Biochemist: The target is a DUF4890 domain-containing protein from Bacteroides sp. OF04-15BH: MAALVMMSWQSMQAQNKTRERKPLTTEQKVERSVGRMTKELSLNEDQIQKITALYQEYFKSVEGLARGDEKMKEARQKLNEGIKAVLTEEQQILWKQQKTRQRPQKPQGGE

The starting nanobody is: QVQLVESGGGLVQAGGSLRLSCAASGSTFRVIFQGWYRQAPGKQRELVATIFLDGSTQYADSVKGRFTISRDNAKNTVYLQMNSLKPEDTAVYYCRHFIRLSGRFNFYWGQGTQVTVSS

The predicted pose of the binder on its target:
Amino acid sequence: MAALVMMSWQSMQAQNKTRERKPLTTEQKVERSVGRMTKELSLNEDQIQKITALYQEYFKSVEGLARGDEKMKEARQKLNEGIKAVLTEEQQILWKQQKTRQRPQKPQGGE
Amino acid sequence: QVQLVESGGGLVQAGGSLRLSCAASGSTFRVIFQGWYRQAPGKQRELVATIFLDGSTQYADSVKGRFTISRDNAKNTVYLQMNSLKPEDTAVYYCRHFIRLSGRFNFYWGQGTQVTVSS
């Protein structure tokens, strides 16, 4: 009985340890981005296709660019504008809430 | 090229169980997310369950607690375990996967399998 339980536990441990963390390819970045957005915003099939194309264009356009490159800002703005055009108003609200939670909130106050 | 084949449908009494399978075959491909839809007579096709690349799942409210989606990556097969079946679950069930193949992302659908739940 104990040997059977230990073998099962060791098999799960070995399975976890063989999981590799590799640098993501451009295609894998698209997969992750589309998968996450689909889940979080409940995208329909048409939205998934359109947003996938937008992420493909984005990641291709920024491939190899240095951090701080002006083209990265342009690419991100184009991506965000394209996504906004595909989303419903309700989805846009949810999407903005997720982006706000990922960034420090600036104090709201007098001007 | 990817082919999806459903199996496991049939006639079952209310309160019974069925397990649907969707086997994927073809060229080397990567599944991004996978799921089940159903279409009852006279109704629009609706999402039943999805399993995502990270293993997380989502269900339609009407099936939560009764249906479970799972997968076996070694067999390229997705399952839908359906318990406590009701006549309202009668429909054609379709698997649908979002797949990357040769740099292209597309939806692929199975042919559908009939599930009939009698009272």

Structural biologist: Every structure here, and every verdict on binding, is computed rather than measured.

Biochemist: Numbering each chain sequentially, the first trial is F105Y. The binder's Phe105, in CDR3, rests against the target's Val30, Glu31, Thr52 and Gln56. Does the variant bind more poorly, as my colleague thinks?

Structural biologist: No, it is predicted to bind more strongly, and becomes the reference. Tyrosine keeps those contacts and adds a hydrogen bond to Glu31, the likely gain, although the binder's Arg100 stops packing against that glutamate.

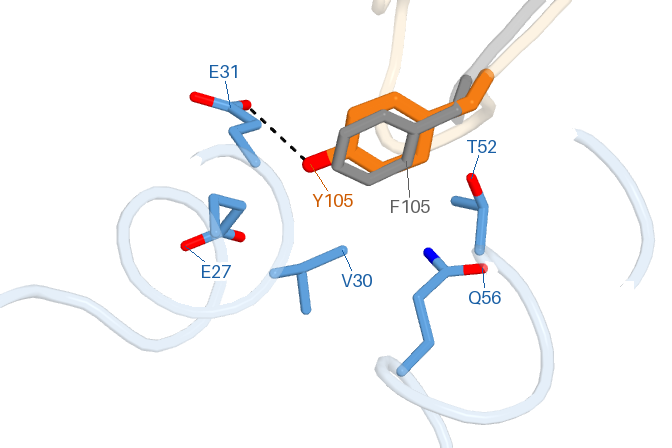
F105Y, with the old side chain gray, the new one orange and the target's Glu27, Val30, Glu31, Thr52 and Gln56 blue. These views use one predicted model apiece and draw its polar contacts as dashes; the text counts only contacts that most of the models share.

Biochemist: Next is F98L/F107Y, in CDR3. Phe98 touches the target's Ile48 and Thr52, and Phe107 its Glu45, Ile48 and Gln49. Would the binder lose grip?

Structural biologist: Yes, its predicted grip loosens greatly, and no reliable binding mode emerges. The packing around Ile48 may be disrupted, but neither substitution can be singled out.

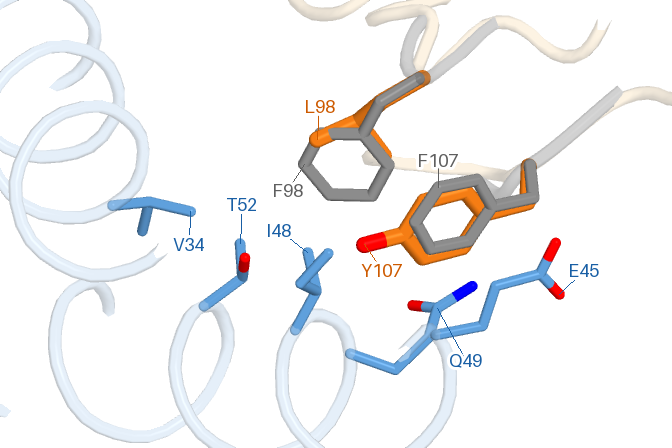
F98L/F107Y laid onto the earlier design's pose, with the target's Glu45, Ile48, Gln49 and Thr52.

Biochemist: Any benefit from V31I? The binder's Val31, in CDR1, has no steady target contact.

Structural biologist: No predicted benefit or harm. Isoleucine finds no lasting partner either, so we keep valine.

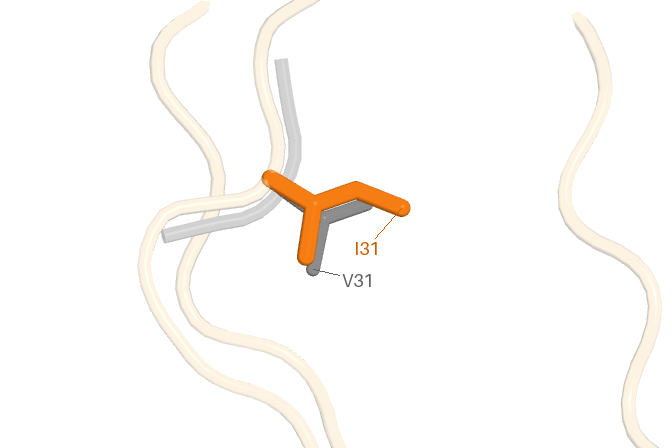
V31I, with no target residue close enough to draw.

Biochemist: In CDR3, Arg96 forms a salt bridge with the target's Glu45, and Tyr105 hydrogen-bonds to its Glu31 amid several other contacts. Is R96Y/Y105K weaker than the reference?

Structural biologist: Yes, far weaker in the prediction, which cannot place it with confidence. A charge pair and an aromatic ring go together, and either loss could be responsible.

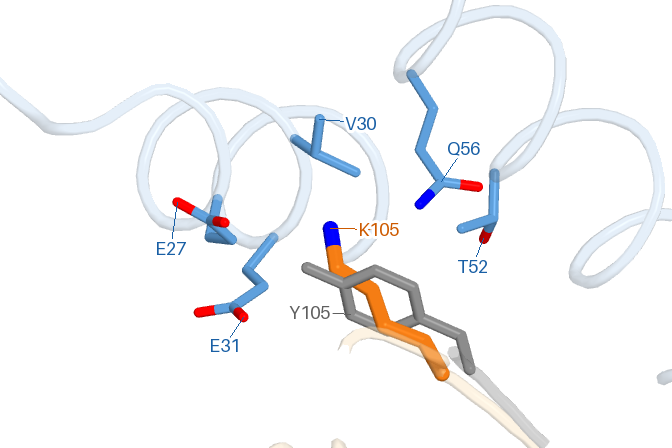
Y105K laid onto the earlier design's pose, with the target's Val30, Glu31, Thr52 and Gln56.

Biochemist: Would F107S, replacing the ring against the target's Glu45, Ile48 and Gln49, loosen the grip?

Structural biologist: Yes, the modelled grip weakens sharply, with no dependable docking. Serine is probably too small and polar to cover Ile48 as phenylalanine does.

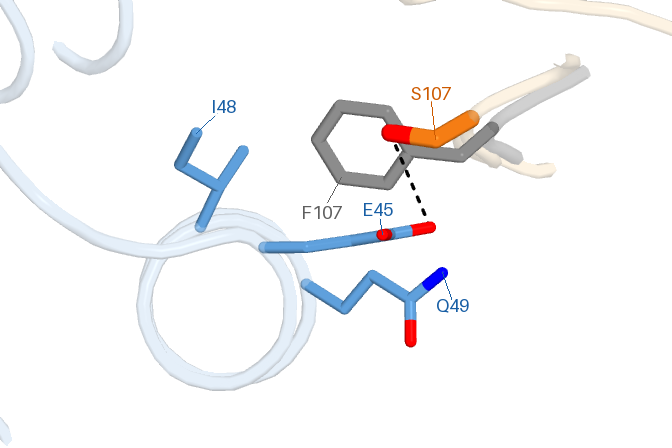
F107S, with the target's Glu45, Ile48 and Gln49.

Biochemist: Anything to gain from Y105T? The tyrosine lies across the target's Val30, Glu31, Thr52 and Gln56.

Structural biologist: Nothing. It is a large predicted liability, and the placement becomes uncertain. Threonine has a hydroxyl too, but presumably lacks the reach and surface to span both target helices.

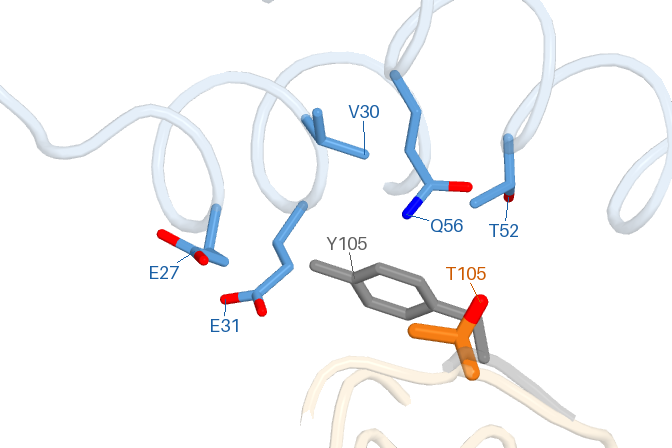
Y105T laid onto the earlier design's pose, with the target's Val30, Glu31, Thr52 and Gln56.

Biochemist: R96H/F98N changes the binder's partner for the target's Glu45 and its ring against Ile48 and Thr52. Is my colleague right to expect poorer binding?

Structural biologist: Yes, predicted binding is far poorer, without a convincing complex. Histidine is shorter than arginine and mostly uncharged, while asparagine offers little nonpolar surface. Either or both may matter.

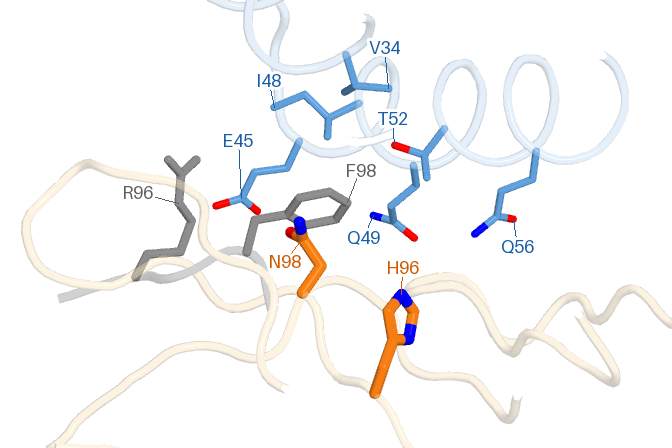
R96H/F98N, with the target's Glu45, Ile48, Gln49 and Thr52.

Biochemist: F52L/L53Y is in CDR2. Phe52 contacts the target's Thr38 and Lys39, while Leu53 only grazes its Glu31. Would the grip slacken?

Structural biologist: No, it is predicted to tighten, and this becomes the reference, with F105Y retained. Leu52 keeps only Lys39, but Tyr53 lies against the target's Arg32, Gly35 and Arg36. Elsewhere, the binder's Phe33 gains contact with Val34 and Gly35, and its framework Tyr37 hydrogen-bonds to Glu45, while its Ser56 loses a hydrogen bond to Lys39. The target's glycine plausibly leaves room for a ring between the arginines, though the two substitutions share the credit.

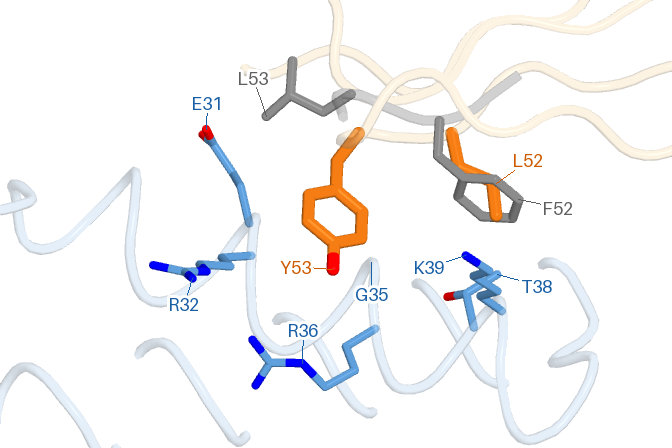
F52L/L53Y, with the target's Arg32, Gly35, Arg36, Thr38 and Lys39.

Biochemist: Does F98Y help, where the phenylalanine meets the target's Ile48 and Thr52?

Structural biologist: It neither helps nor harms predicted binding, so Phe98 stays. Tyrosine contacts Ile48 and Gln49 and hydrogen-bonds to Thr52, while the binder's Arg96 loses its packing against Glu45. Those changes may cancel.

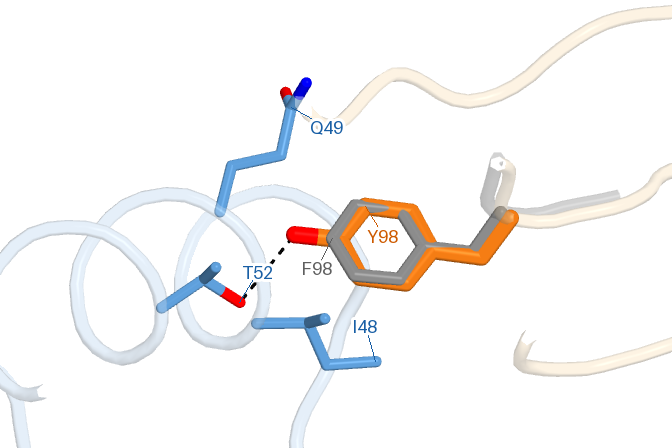
F98Y, with the target's Ile48, Gln49 and Thr52.

Biochemist: Ser56, in CDR2, only brushes the target's Lys39. Arg100, in CDR3, touches its Glu27 and forms a salt bridge with Glu31. Does S56T/R100K bind less well?

Structural biologist: Yes, it is computed to be weaker. Thr56 sits against Lys39 and hydrogen-bonds to it, while Lys100 pairs with Glu27 instead of Glu31. Losing the Glu31 bridge may be the cost, but this pair cannot establish that.

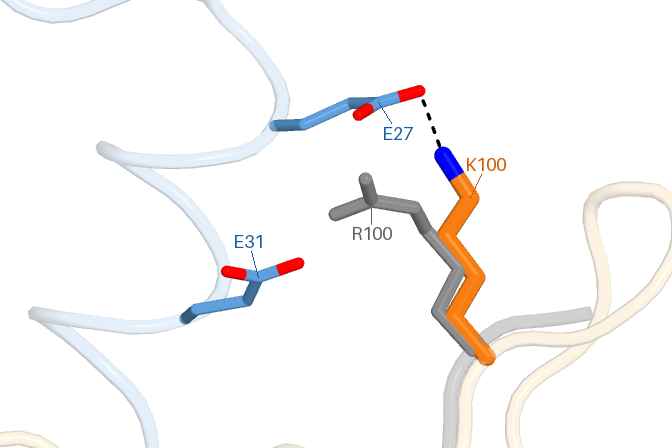
R100K, with the target's Glu27 and Glu31.

Biochemist: In CDR3, Asn106 hydrogen-bonds to the target's Gln49, and Phe107 now contacts its Glu45 and Ile48. Would N106G/F107L lose hold?

Structural biologist: Yes, the predicted hold is much looser, and no arrangement is trustworthy. Glycine removes a polar side chain and adds flexibility, and leucine lacks the flat ring. Their effects cannot be separated.

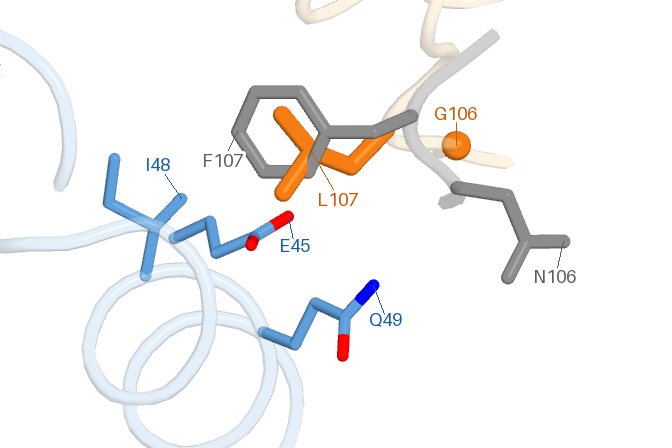
N106G/F107L, with the target's Glu45, Ile48 and Gln49.

Biochemist: Any advantage in F98Y/R100M? Phe98 sits on the target's Ile48 and Thr52, and Arg100 engages its Glu27 and Glu31.

Structural biologist: None, it is a severe predicted liability. Tyr98 makes the same contacts as before, while Met100 touches Glu27 without any salt bridge. The binder's Phe33 also loses Val34, Gly35 and Ile48, though its Ile32 gains Val34. Since F98Y alone is neutral, R100M is implicated, probably because an uncharged side chain cannot pair with Glu31.

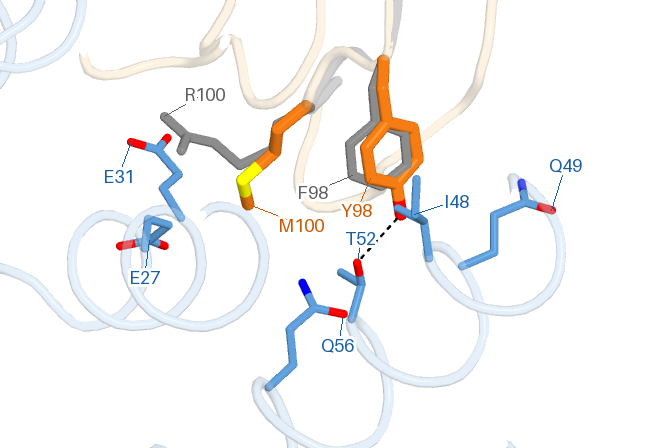
F98Y/R100M, with the target's Glu27, Glu31, Ile48, Gln49 and Thr52.

Biochemist: Leu101, in CDR3, has no persistent contact with the target. Is L101V the poorer binder?

Structural biologist: No, predicted binding is comparable. Valine likewise stays unengaged, and the reference stands.

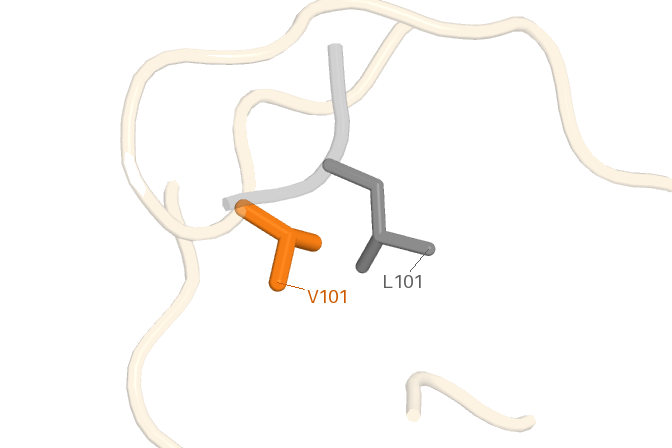
L101V, with no target residue near enough to draw.

Biochemist: Would Y53E cost any grip? The tyrosine lies along the target's Arg32, Gly35 and Arg36.

Structural biologist: Yes, the modelled grip loosens. Glutamate merely skims Glu31, Arg32 and Gly35, forming no salt bridge despite the nearby arginines. The binder also loses hydrogen bonds from Tyr37 to Glu45 and from Gly103's backbone to Gln56. This patch seems to reward a broad ring over a complementary charge.

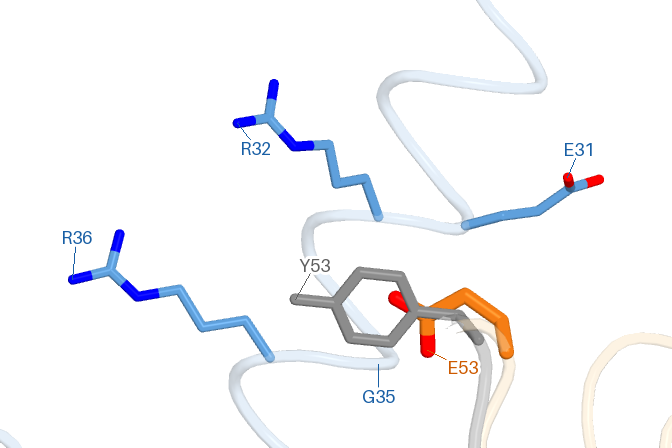
Y53E, with the target's Glu31, Arg32, Gly35 and Arg36.

Biochemist: Is there a benefit from F107M, at the ring against the target's Glu45 and Ile48?

Structural biologist: No, the predicted penalty is large. Methionine touches both and Gln49 too, so the contacts do not explain it. Phenylalanine's rigid, flat shape may be what counts.

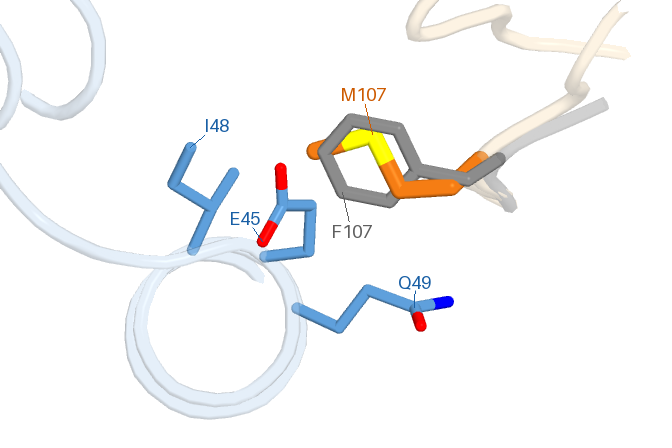
F107M, with the target's Glu45, Ile48 and Gln49.

Biochemist: V31I returns, on the current reference, where the binder's Val31 still lacks a steady target contact. Does it weaken binding here?

Structural biologist: No, the prediction is about the same. Isoleucine again makes no lasting contact and is not kept.

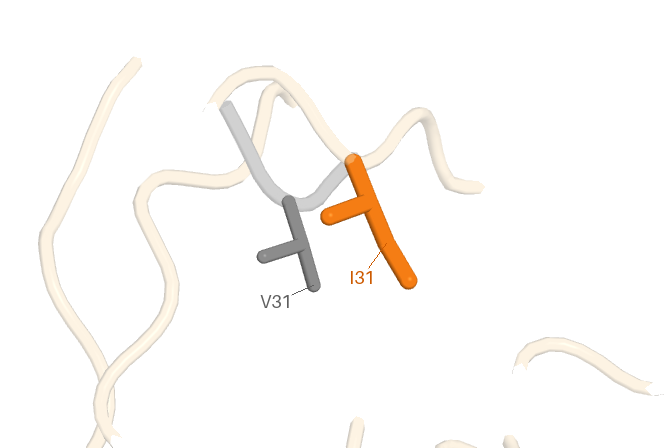
V31I, with no target residue within drawing range.

Biochemist: Which design is best overall?

Structural biologist: The one carrying F52L/L53Y/F105Y. It is predicted to bind far better than the start, with moderate confidence in its interface: QVQLVESGGGLVQAGGSLRLSCAASGSTFRVIFQGWYRQAPGKQRELVATILYDGSTQYADSVKGRFTISRDNAKNTVYLQMNSLKPEDTAVYYCRHFIRLSGRYNFYWGQGTQVTVSS

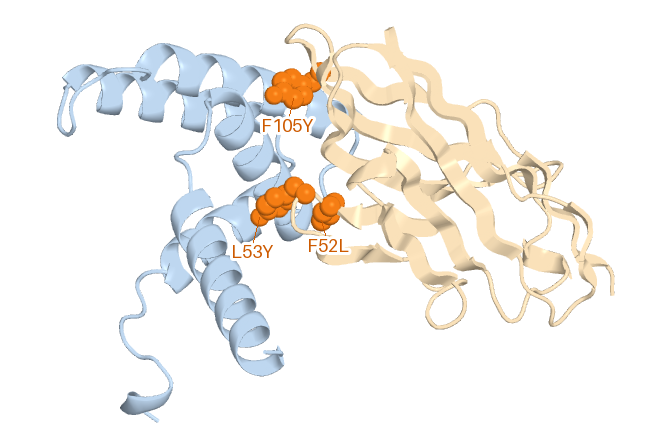
The final complex, with the target pale blue, the binder pale orange and side chains that differ from the start as orange spheres.

Biochemist: What does this target want from a binder?

Structural biologist: The predictions favor aromatic rings laid against its two helices, flanked by charge pairs. On the binder, that means Tyr105 spanning the target's Glu31, Thr52 and Gln56, Phe107 against Ile48, and phenylalanine or tyrosine at 98. Tyr53, with Leu52 beside it, suits the surface around the target's Gly35.

They also favor keeping Arg100 for the target's Glu31 and probably Arg96 for Glu45, although Arg96 is never changed alone. The binder's Phe33 packing and its salt bridges from Arg30 to Glu31 and Asp54 to Lys39 contribute contacts but remain untested.

The predictions argue against serine or methionine at 107, threonine at 105, glutamate at 53 and methionine at 100. Conservative swaps at binder positions 31 and 101, which have no steady target contact, offer no expected gain.